# Designing an antibody against a bacterial ABM domain-containing protein

The target, an ABM domain-containing protein: MTITKRVTFIAKEGDEAKMKELLTAMVIPSKAEDGCILYDIYQYENNPRKFMAVETWRDEVALDGHKASAHYAVYKSSYEPFCDSKYSDELEILG

The starting antibody Fv, its heavy chain (HC) and light chain (LC) each numbered sequentially: VH: EVKLEESGGGLVQPGGSMKLSCVASGITFSKRLVSWVRQSPEKGLEWVAEIWNKKINYATHYAASVKGRFTISRDDSKSSVYLQMNNLRPEDTGIYYCTTSPAGDLVMDYWGQGTSLTVSS VL: DIVLTQSPASLAVSLGQRATISCRASESIGLSSLTYLNWFQQRPGQPPKLLIYAASILESGVPARFSGSGSGTDFSLNIHPMEEDDTAMYFCQQYSIGTATFGGGTKLEIK

Predicted starting complex, target first:
């Protein structure tokens, strides 16, 4: 059963461009993973500090592989200085 | 046991061409990012080229020093990567390694033993 | 392109002591582009072997006496305690999508 997640990031004021570059850089490495079905990054049009990642993984093993990846570790250590808050939700696909 | 084995090196004159091969076993080659790295006493280790997996449409990148002269390619059905080298120069002399990374990681966790290329009159 | 400058070029360390190798980058690493700082060991007649990736993460199967640290432009590889098998060349590498560069290397020997 696929796993779909939404992750929301609020960048620190003045760090919007840095957050945008970091999150954009995650796209190709994440899409390269065998179990990645969807990995898209959005910036809110009316709030440049707010970003969203929408990800779909083939199964829990694929998601665990993503979290264990080197690119995830680099991202994890890099975003905190630019980020005020981050939160995630698990979603079910309706169509 | 993961094994990468390069072949195709040798002696070639300046302006000549050579094709290197690397065959992988013990890994799921089709899921890996594959690179060529060369080594010489004068320049040390130099990254040469990379080719991504099918998920990234086999995207390729080259060092500026070889762009336009070298072409990386892969055949996943043979677990193989190739480096076609044209218009060779003395500064291309060195040991050529193939190396791989898990898809999306930039770590070069497996390396072959290397094949020697000498470009000399 | 990012230039990596390693120091010292050569280092002799007594068995059981600490060896420290520096790598300095011409530009900050890991800020916004998912750039890796990796460390490799190369014994004579062998290919490079990955030791550390992402500045501080130990590759599977590498002894815990190896460690990496640093951020921005200044990075270090630490070996403690020094063992005979650690005699080798050591290279740092920066690696991002579409480009990689290596440091010039540090020769490490038993004193």
């Amino acid at each position: 059963m696929t796993i779909t997640k939404r992750v929301t990031f609020i960048a620190k004021e003045g760090d919007e461009a840095k957050m945008k570059e970091l999150l954009t850089a995650m796209v190709i490495p994440s899409k390269a993973e065998d179990g990645c079905i969807l990995y898209d990054i959005y910036q809110y049009e009316n709030n440049p500090r707010k970003f969203m990642a929408v990800e779909t993984w083939r199964d829990e093993v694929a998601l665990d592989g993503h979290k264990a990846s080197a690119h995830y570790a680099v991202y994890k250590s890099s975003y905190e200085p630019f980020c005020d808050s981050k939160y995630s939700d698990e979603l079910e696909i309706l169509g | 046991e993961v094994k990468l084995e390069e072949s195709g090196g040798g002696l070639v004159q300046p302006g000549g061409s050579m094709k290197l091969s690397c065959v992988a076993s013990g890994i799921t080659f089709s899921k890996r990012l594959v690179s060529w790295v060369r080594q010489s006493p004068e320049k040390g280790l130099e990254w040469v080229a990379e080719i991504w997996n099918k998920k990234i449409n086999y995207a390729t990148h080259y060092a500026a020093s070889v762009k336009g002269r070298f072409t990386i390619s892969r055949d996943d059905s043979k677990s193989s990567v190739y480096l076609q080298m044209n218009n060779l120069r003395p500064e291309d002399t060195g040991i050529y390694y193939c190396t791989t990374s898990p898809a999306g990681d930039l770590v070069m966790d497996y390396w072959g033993q290397g094949t020697s290329l000498t470009v000399s009159s | 392109d990012i230039v990596l400058t390693q120091s010292p070029a050569s280092l002799a360390v007594s068995l059981g002591q600490r060896a420290t190798i520096s790598c300095r980058a011409s530009e900050s690493i890991g800020l916004s582009s998912l750039t890796y700082l990796n460390w490799f060991q190369q014994r004579p007649g062998q290919p490079p072997k990955l030791l550390i990736y992402a500045a501080s993460i130990l590759e599977s199967g590498v002894p815990a006496r190896f460690s990496g640290s640093g951020s921005g432009t200044d990075f270090s590889l630490n070996i403690h305690p020094m063992e005979e098998d650690d005699t080798a060349m050591y290279f740092c590498q920066q690696y991002s999508i579409g480009t990689a560069t290596f440091g010039g290397g540090t020769k490490l020997e038993i004193k």

All structures and binding effects here are inferred by computation, not observed in experiments.

## CDR-H2 and CDR-L1

HC K55 rests on target A32 and hydrogen-bonds to the backbone of target C36, while LC S32 bonds to target E21 and L22. With K to M at HC position 55 and S to G at LC position 32, is predicted binding worse than for the starting template?

Yes, far worse, so the template stands. HC M55 still meets target A32, but methionine cannot donate the side-chain hydrogen bond, and LC G32 only grazes the target. Either loss could be responsible.

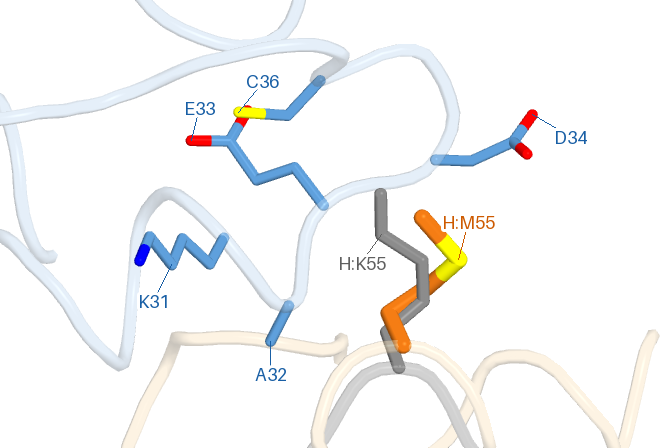
K to M at HC position 55 near target A32 and C36, with the old side chain gray, the new one orange and target residues blue. In every panel, a dashed line is a polar contact in that particular model; the text counts only contacts that most of the models share.

LC Y36 lies against target A70, H71 and V74 and hydrogen-bonds to the H71 backbone. Would Y to F at LC position 36 leave predicted binding unaffected?

No, predicted binding rises, and this becomes the template. The ring keeps its neighbors without the hydrogen bond, while LC S32 gains contact with target K18 and LC L34 with target P29. This helical patch seems to value the ring more than its hydroxyl.

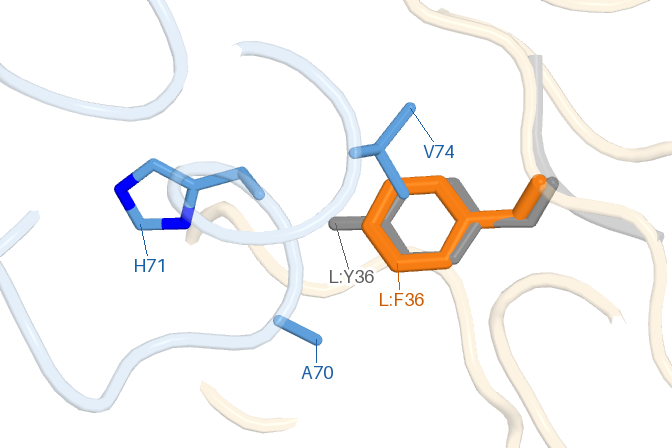
Y to F at LC position 36, with target A70, H71 and V74.

## Around target A32

HC A103, in CDR-H3, sits against target A32. True or false: A to M at HC position 103 costs some predicted binding.

True, and the mutation is dropped. Methionine reaches target E33 and D34 instead, and a long, greasy side chain is probably a poor partner for those acids.

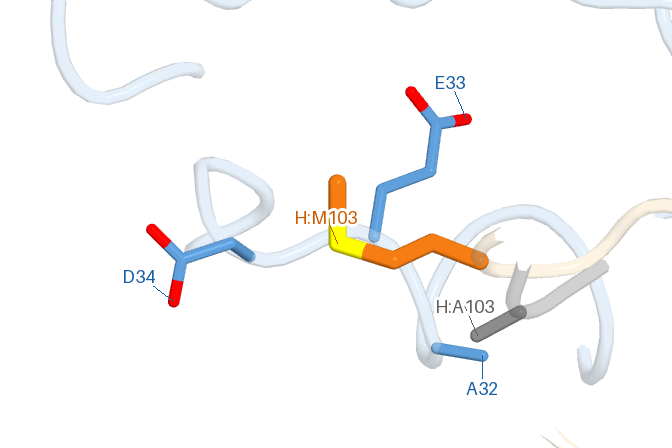
A to M at HC position 103, with target A32, E33 and D34.

The next step pairs A to P at HC position 103, again beside target A32, with I to K at LC position 57, which only brushes target A73. Would you expect this to destabilise the complex?

No, predicted stability is about the same, and the template stays. HC P103 makes only glancing contacts, while LC K57 settles on target A73. Compact proline may fit where methionine does not, though the mutations could also offset each other.

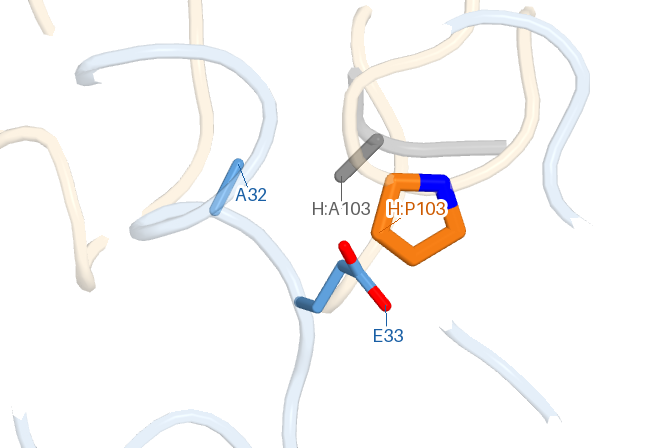
A to P at HC position 103, with target A32 and E33.

HC I56 nestles against target I28, K31 and A32, and LC L31 against target F82. With I to Y at HC position 56 and L to Y at LC position 31, is modelled binding worse than the template's?

Yes, much worse, and neither is kept. HC Y56 bonds to the backbone of target I28, but LC Y31 leaves target F82 and the antibody shifts. HC W52 loses target I28, and HC G104 its bond to target H71. One or both rings may be too bulky.

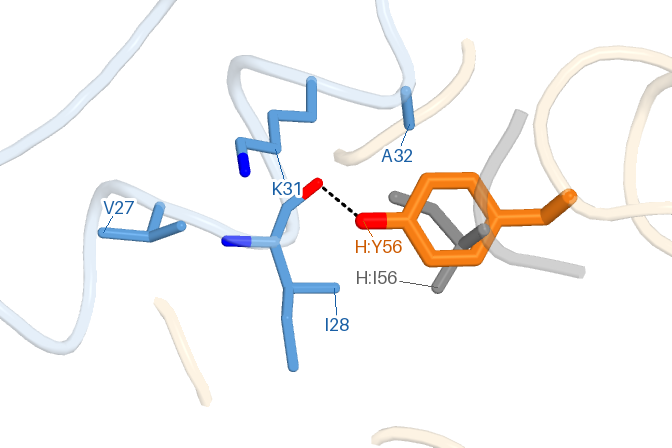
I to Y at HC position 56, with target I28, K31 and A32.

## Around target E21 and the A70–V74 helix

In the template, LC S32 touches target K18 and F82 and shares a backbone bond with target L22. LC F36 covers target A70, H71 and V74. Would S to D at LC position 32 with F to G at LC position 36 leave predicted binding unchanged?

No, it drops sharply, and both are discarded. LC G36 has no lasting contact, LC L34 loses target M26 and V74, and LC D32 sits near the like-charged target E21. The missing ring and the repulsion are both plausible causes.

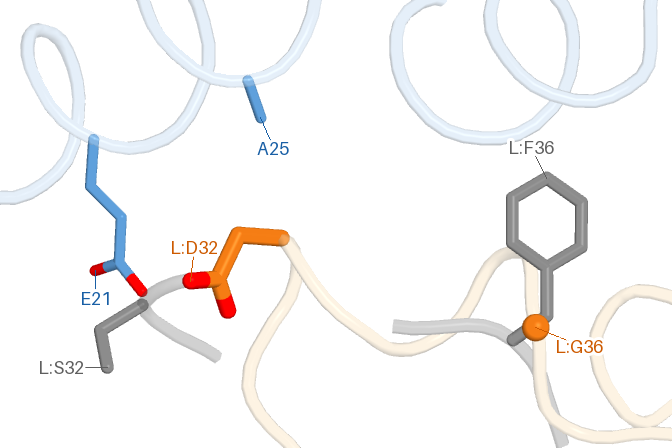
S to D at LC position 32 and F to G at LC position 36, with target E21 and A25 and the old binder overlaid on the new pose.

LC Y53, a framework residue, leans on target A70, and LC A54 skims target V74. True or false: Y to F at LC position 53 with A to G at LC position 54 weakens computed binding.

False; computed binding is about the same, and the template stays. Both contacts persist, suggesting that the lost hydroxyl and methyl contribute little.

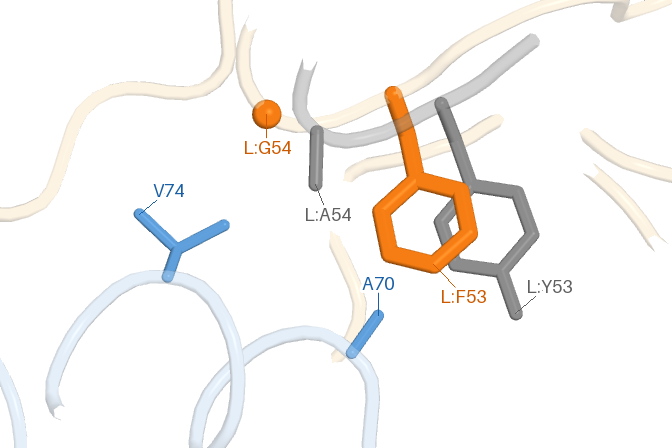
Y to F at LC position 53 and A to G at LC position 54, with target A70 and V74.

HC G104 hydrogen-bonds through its backbone to target H71, and LC Y53 rests on target A70. Would you expect G to I at HC position 104 with Y to D at LC position 53 to destabilise the complex?

Yes, the prediction is far worse, and neither is kept. No reliable binding arrangement emerges, so contacts cannot explain it. Isoleucine may crowd a tight turn, or aspartate may replace useful packing with an unpaired charge.

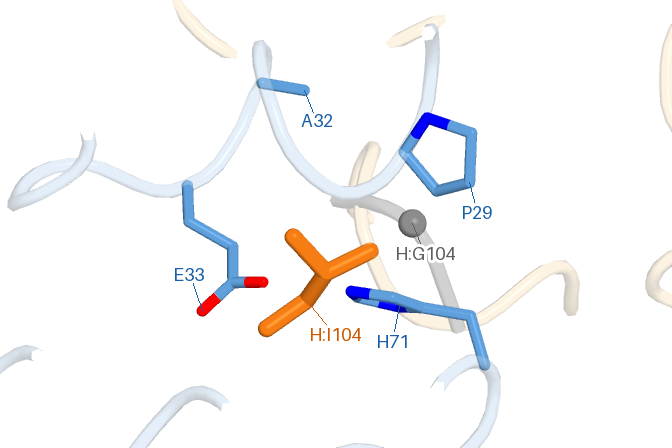
G to I at HC position 104, with target P29, A32, E33 and H71.

## The CDR-H2 and CDR-L1 contacts

HC N53 hydrogen-bonds to the backbone of target A32, and LC L31 touches target F82. With N to D at HC position 53 and L to I at LC position 31, is predicted binding worse than the template's?

Yes, by a wide margin, so the template holds. LC I31 still meets target F82, but HC D53 loses its bond, and HC K55 leaves target A32 and bonds to the target K31 backbone. Aspartate cannot donate to a carbonyl, making it the likelier culprit, though it is not tested alone.

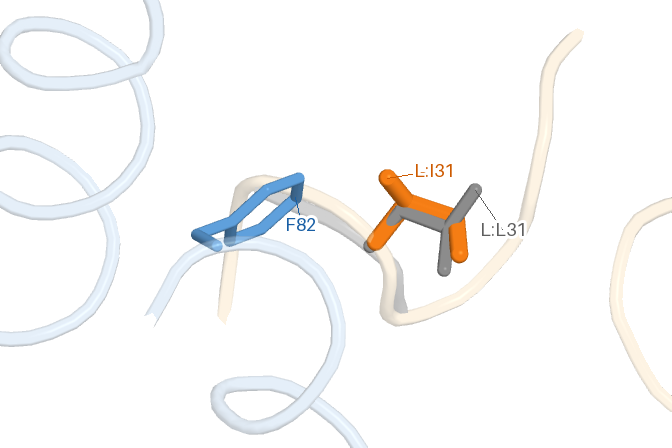
L to I at LC position 31, with target F82.

LC S32 still contacts target K18, L22 and F82. Would S to D at LC position 32, on its own, leave modelled binding unaffected?

Yes, essentially, and the template stays. Aspartate touches target K18, whose positive charge may offset repulsion from target E21. This points to removal of the LC F36 ring as the main problem in the earlier pair.

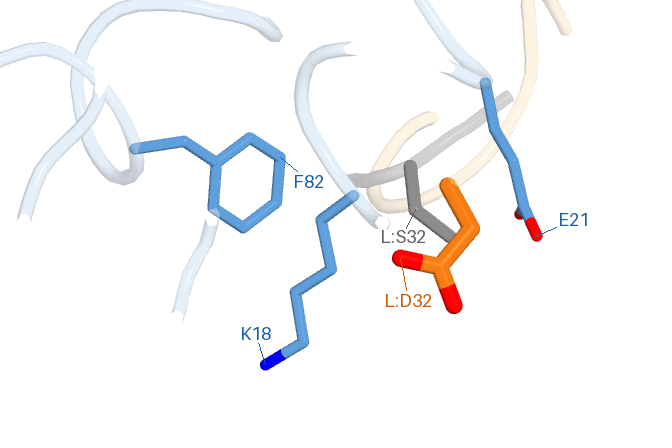
S to D at LC position 32, with target K18, E21 and F82.

## Target D34 and H71

HC K31 forms a salt bridge with target D34. HC D105 lies against target S69 and A70, bonding to the A70 and H71 backbone and the H71 side chain. True or false: K to S at HC position 31 with D to N at HC position 105 costs predicted binding.

True, the predicted loss is large, and both are dropped. HC S31 loses touch with the target, and HC N105 keeps the bond to target A70 but none to H71. Aspartate probably suits the exposed backbone NH groups at this helix's start, although this step cannot separate the two losses.

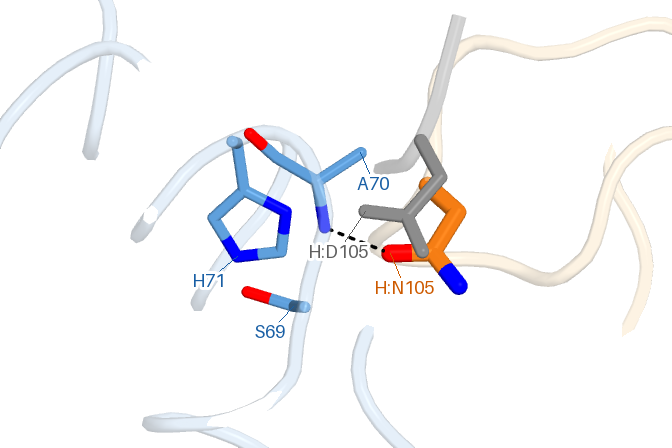
D to N at HC position 105, with target S69, A70 and H71.

## The light-chain loops and CDR-H3

LC G30 makes a backbone hydrogen bond to target S78, and LC I57 just reaches target A73. Would you expect G to P at LC position 30 with I to K at LC position 57 to destabilise the complex?

No, the complex is likely stabilised, and this becomes the template. LC K57 lies along target A73 and V74 and bonds to target S77. LC P30 makes no lasting contact, but LC S33 gains target A25, while contacts with target I28 and F82 are lost. Proline may reshape CDR-L1 while lysine adds reach; neither is tested alone.

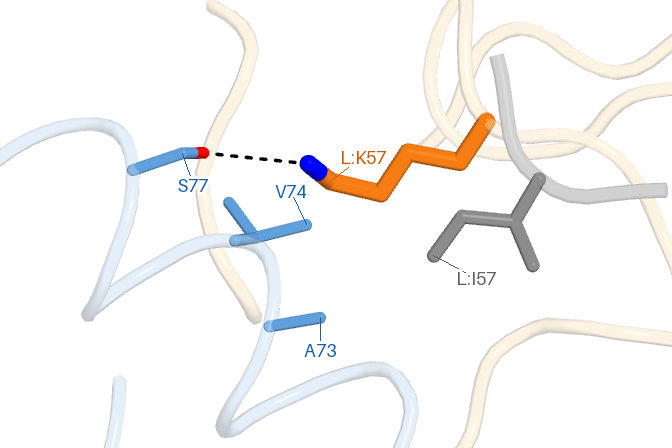
I to K at LC position 57, with target A73, V74 and S77.

HC A103 touches target A32, and LC L34 now touches target A25 and P29. With A to P at HC position 103 and L to A at LC position 34, is predicted binding worse than the template's?

No, it is better, and both mutations join the template. HC P103 touches only lightly, LC A34 keeps target A25, and HC W52 regains target I28. A smaller side chain or a stiffer CDR-H3 may improve the seating, but the contacts do not settle which.

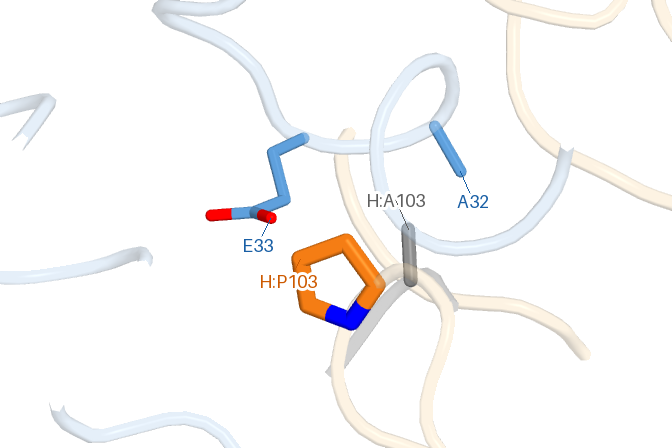
A to P at HC position 103, with target A32 and E33.

HC D105 bonds to target A70 and H71, while LC S33 now touches target A25 and bonds to the target H71 backbone. Would D to W at HC position 105 with S to Q at LC position 33 leave predicted binding unaffected?

No, it falls steeply, and both are discarded. The antibody finds no dependable placement. Both mutations enlarge small hydrogen-bonding residues beside target H71, so crowding and lost bonds are plausible reasons.

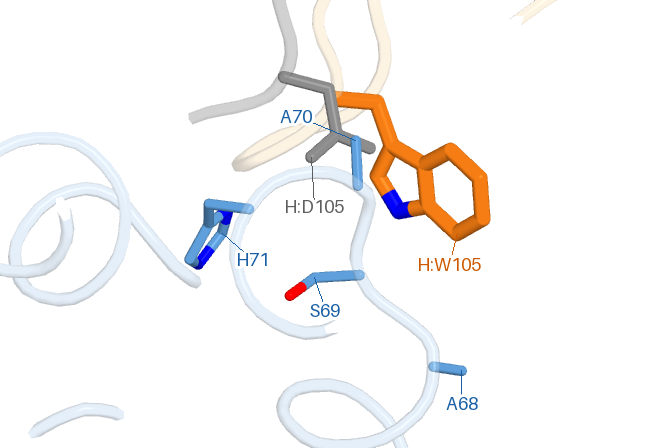
D to W at HC position 105, with target S69, A70 and H71.

## CDR-L1 and CDR-H1

LC S32 now only grazes target L22, A25 and V74. True or false: S to I at LC position 32 costs predicted binding.

False; predicted binding is retained, and the template stays. Isoleucine settles against target E21, L22 and A25, and LC S33 gains target M26, without clear benefit. This position seems tolerant, which casts suspicion on the HC K55 mutation in the first step.

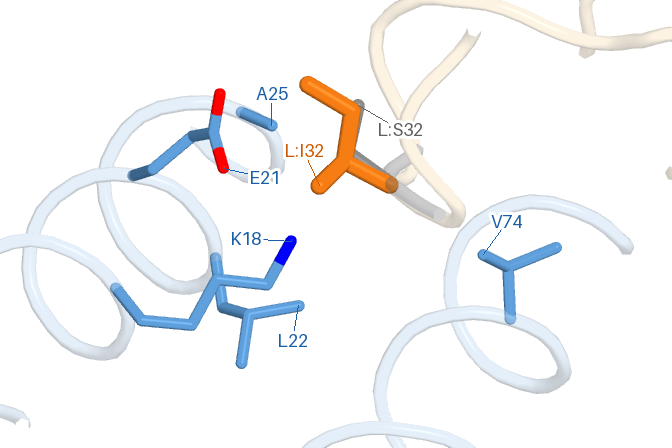
S to I at LC position 32, with target E21, L22 and A25.

HC K31 still forms its salt bridge with target D34. Would you expect K to G at HC position 31 to destabilise the complex?

No, stability likely stays the same, and the template is unchanged. The bridge disappears and HC K55 loses target E33, but water may readily replace these contacts. That suggests the HC D105 mutation drove the earlier loss alongside HC S31, albeit on a different template.

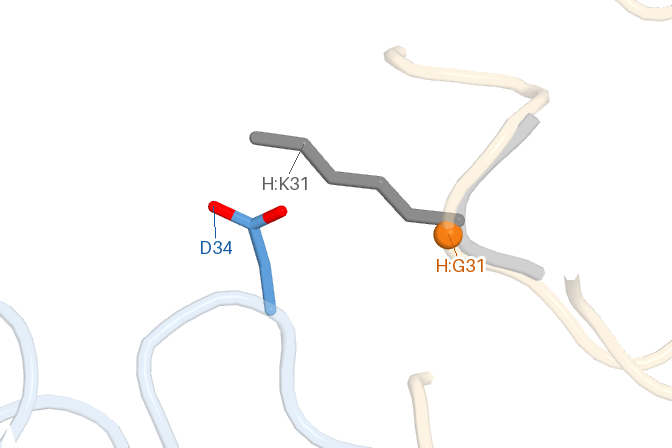
K to G at HC position 31, with target D34.

## The complete interface

The best design is predicted to bind far better than the start. It carries A to P at HC position 103 and, in the LC, G to P at position 30, L to A at position 34, Y to F at position 36 and I to K at position 57.

Its sequence: VH: EVKLEESGGGLVQPGGSMKLSCVASGITFSKRLVSWVRQSPEKGLEWVAEIWNKKINYATHYAASVKGRFTISRDDSKSSVYLQMNNLRPEDTGIYYCTTSPPGDLVMDYWGQGTSLTVSS VL: DIVLTQSPASLAVSLGQRATISCRASESIPLSSATFLNWFQQRPGQPPKLLIYAASKLESGVPARFSGSGSGTDFSLNIHPMEEDDTAMYFCQQYSIGTATFGGGTKLEIK

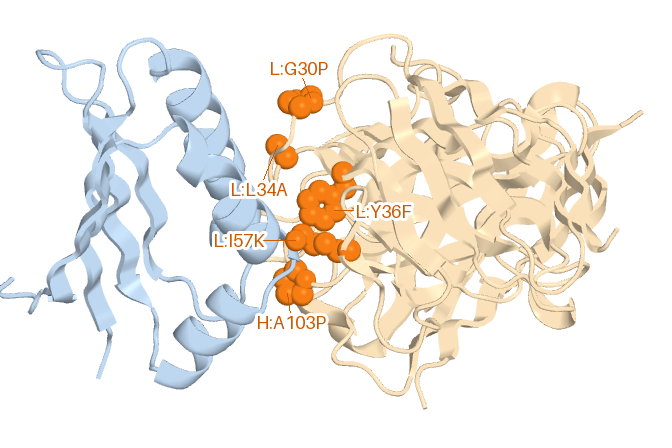
The final complex, with the target pale blue, the binder pale orange and the changed side chains as orange spheres.

What does this target want from a binder?

At target A70–V74, the predictions favor aspartate at HC 105, glycine at HC 104 and small, polar LC S33 for hydrogen bonding, with phenylalanine at LC 36 and an aromatic ring at LC 53 for packing. Around target I28–C36, they favor keeping HC W52 and I56 for packing and HC N53 and K55 as donors to the target backbone.

They also favor proline at LC 30 with lysine at LC 57, and proline at HC 103 with alanine at LC 34. These preferences, like most of those above, rest on paired mutations. LC 32 and HC 31 appear tolerant.

The predictions argue against methionine at HC 103, bulk near target H71, stripping the ring from LC 36 and removing the CDR-H2 donors.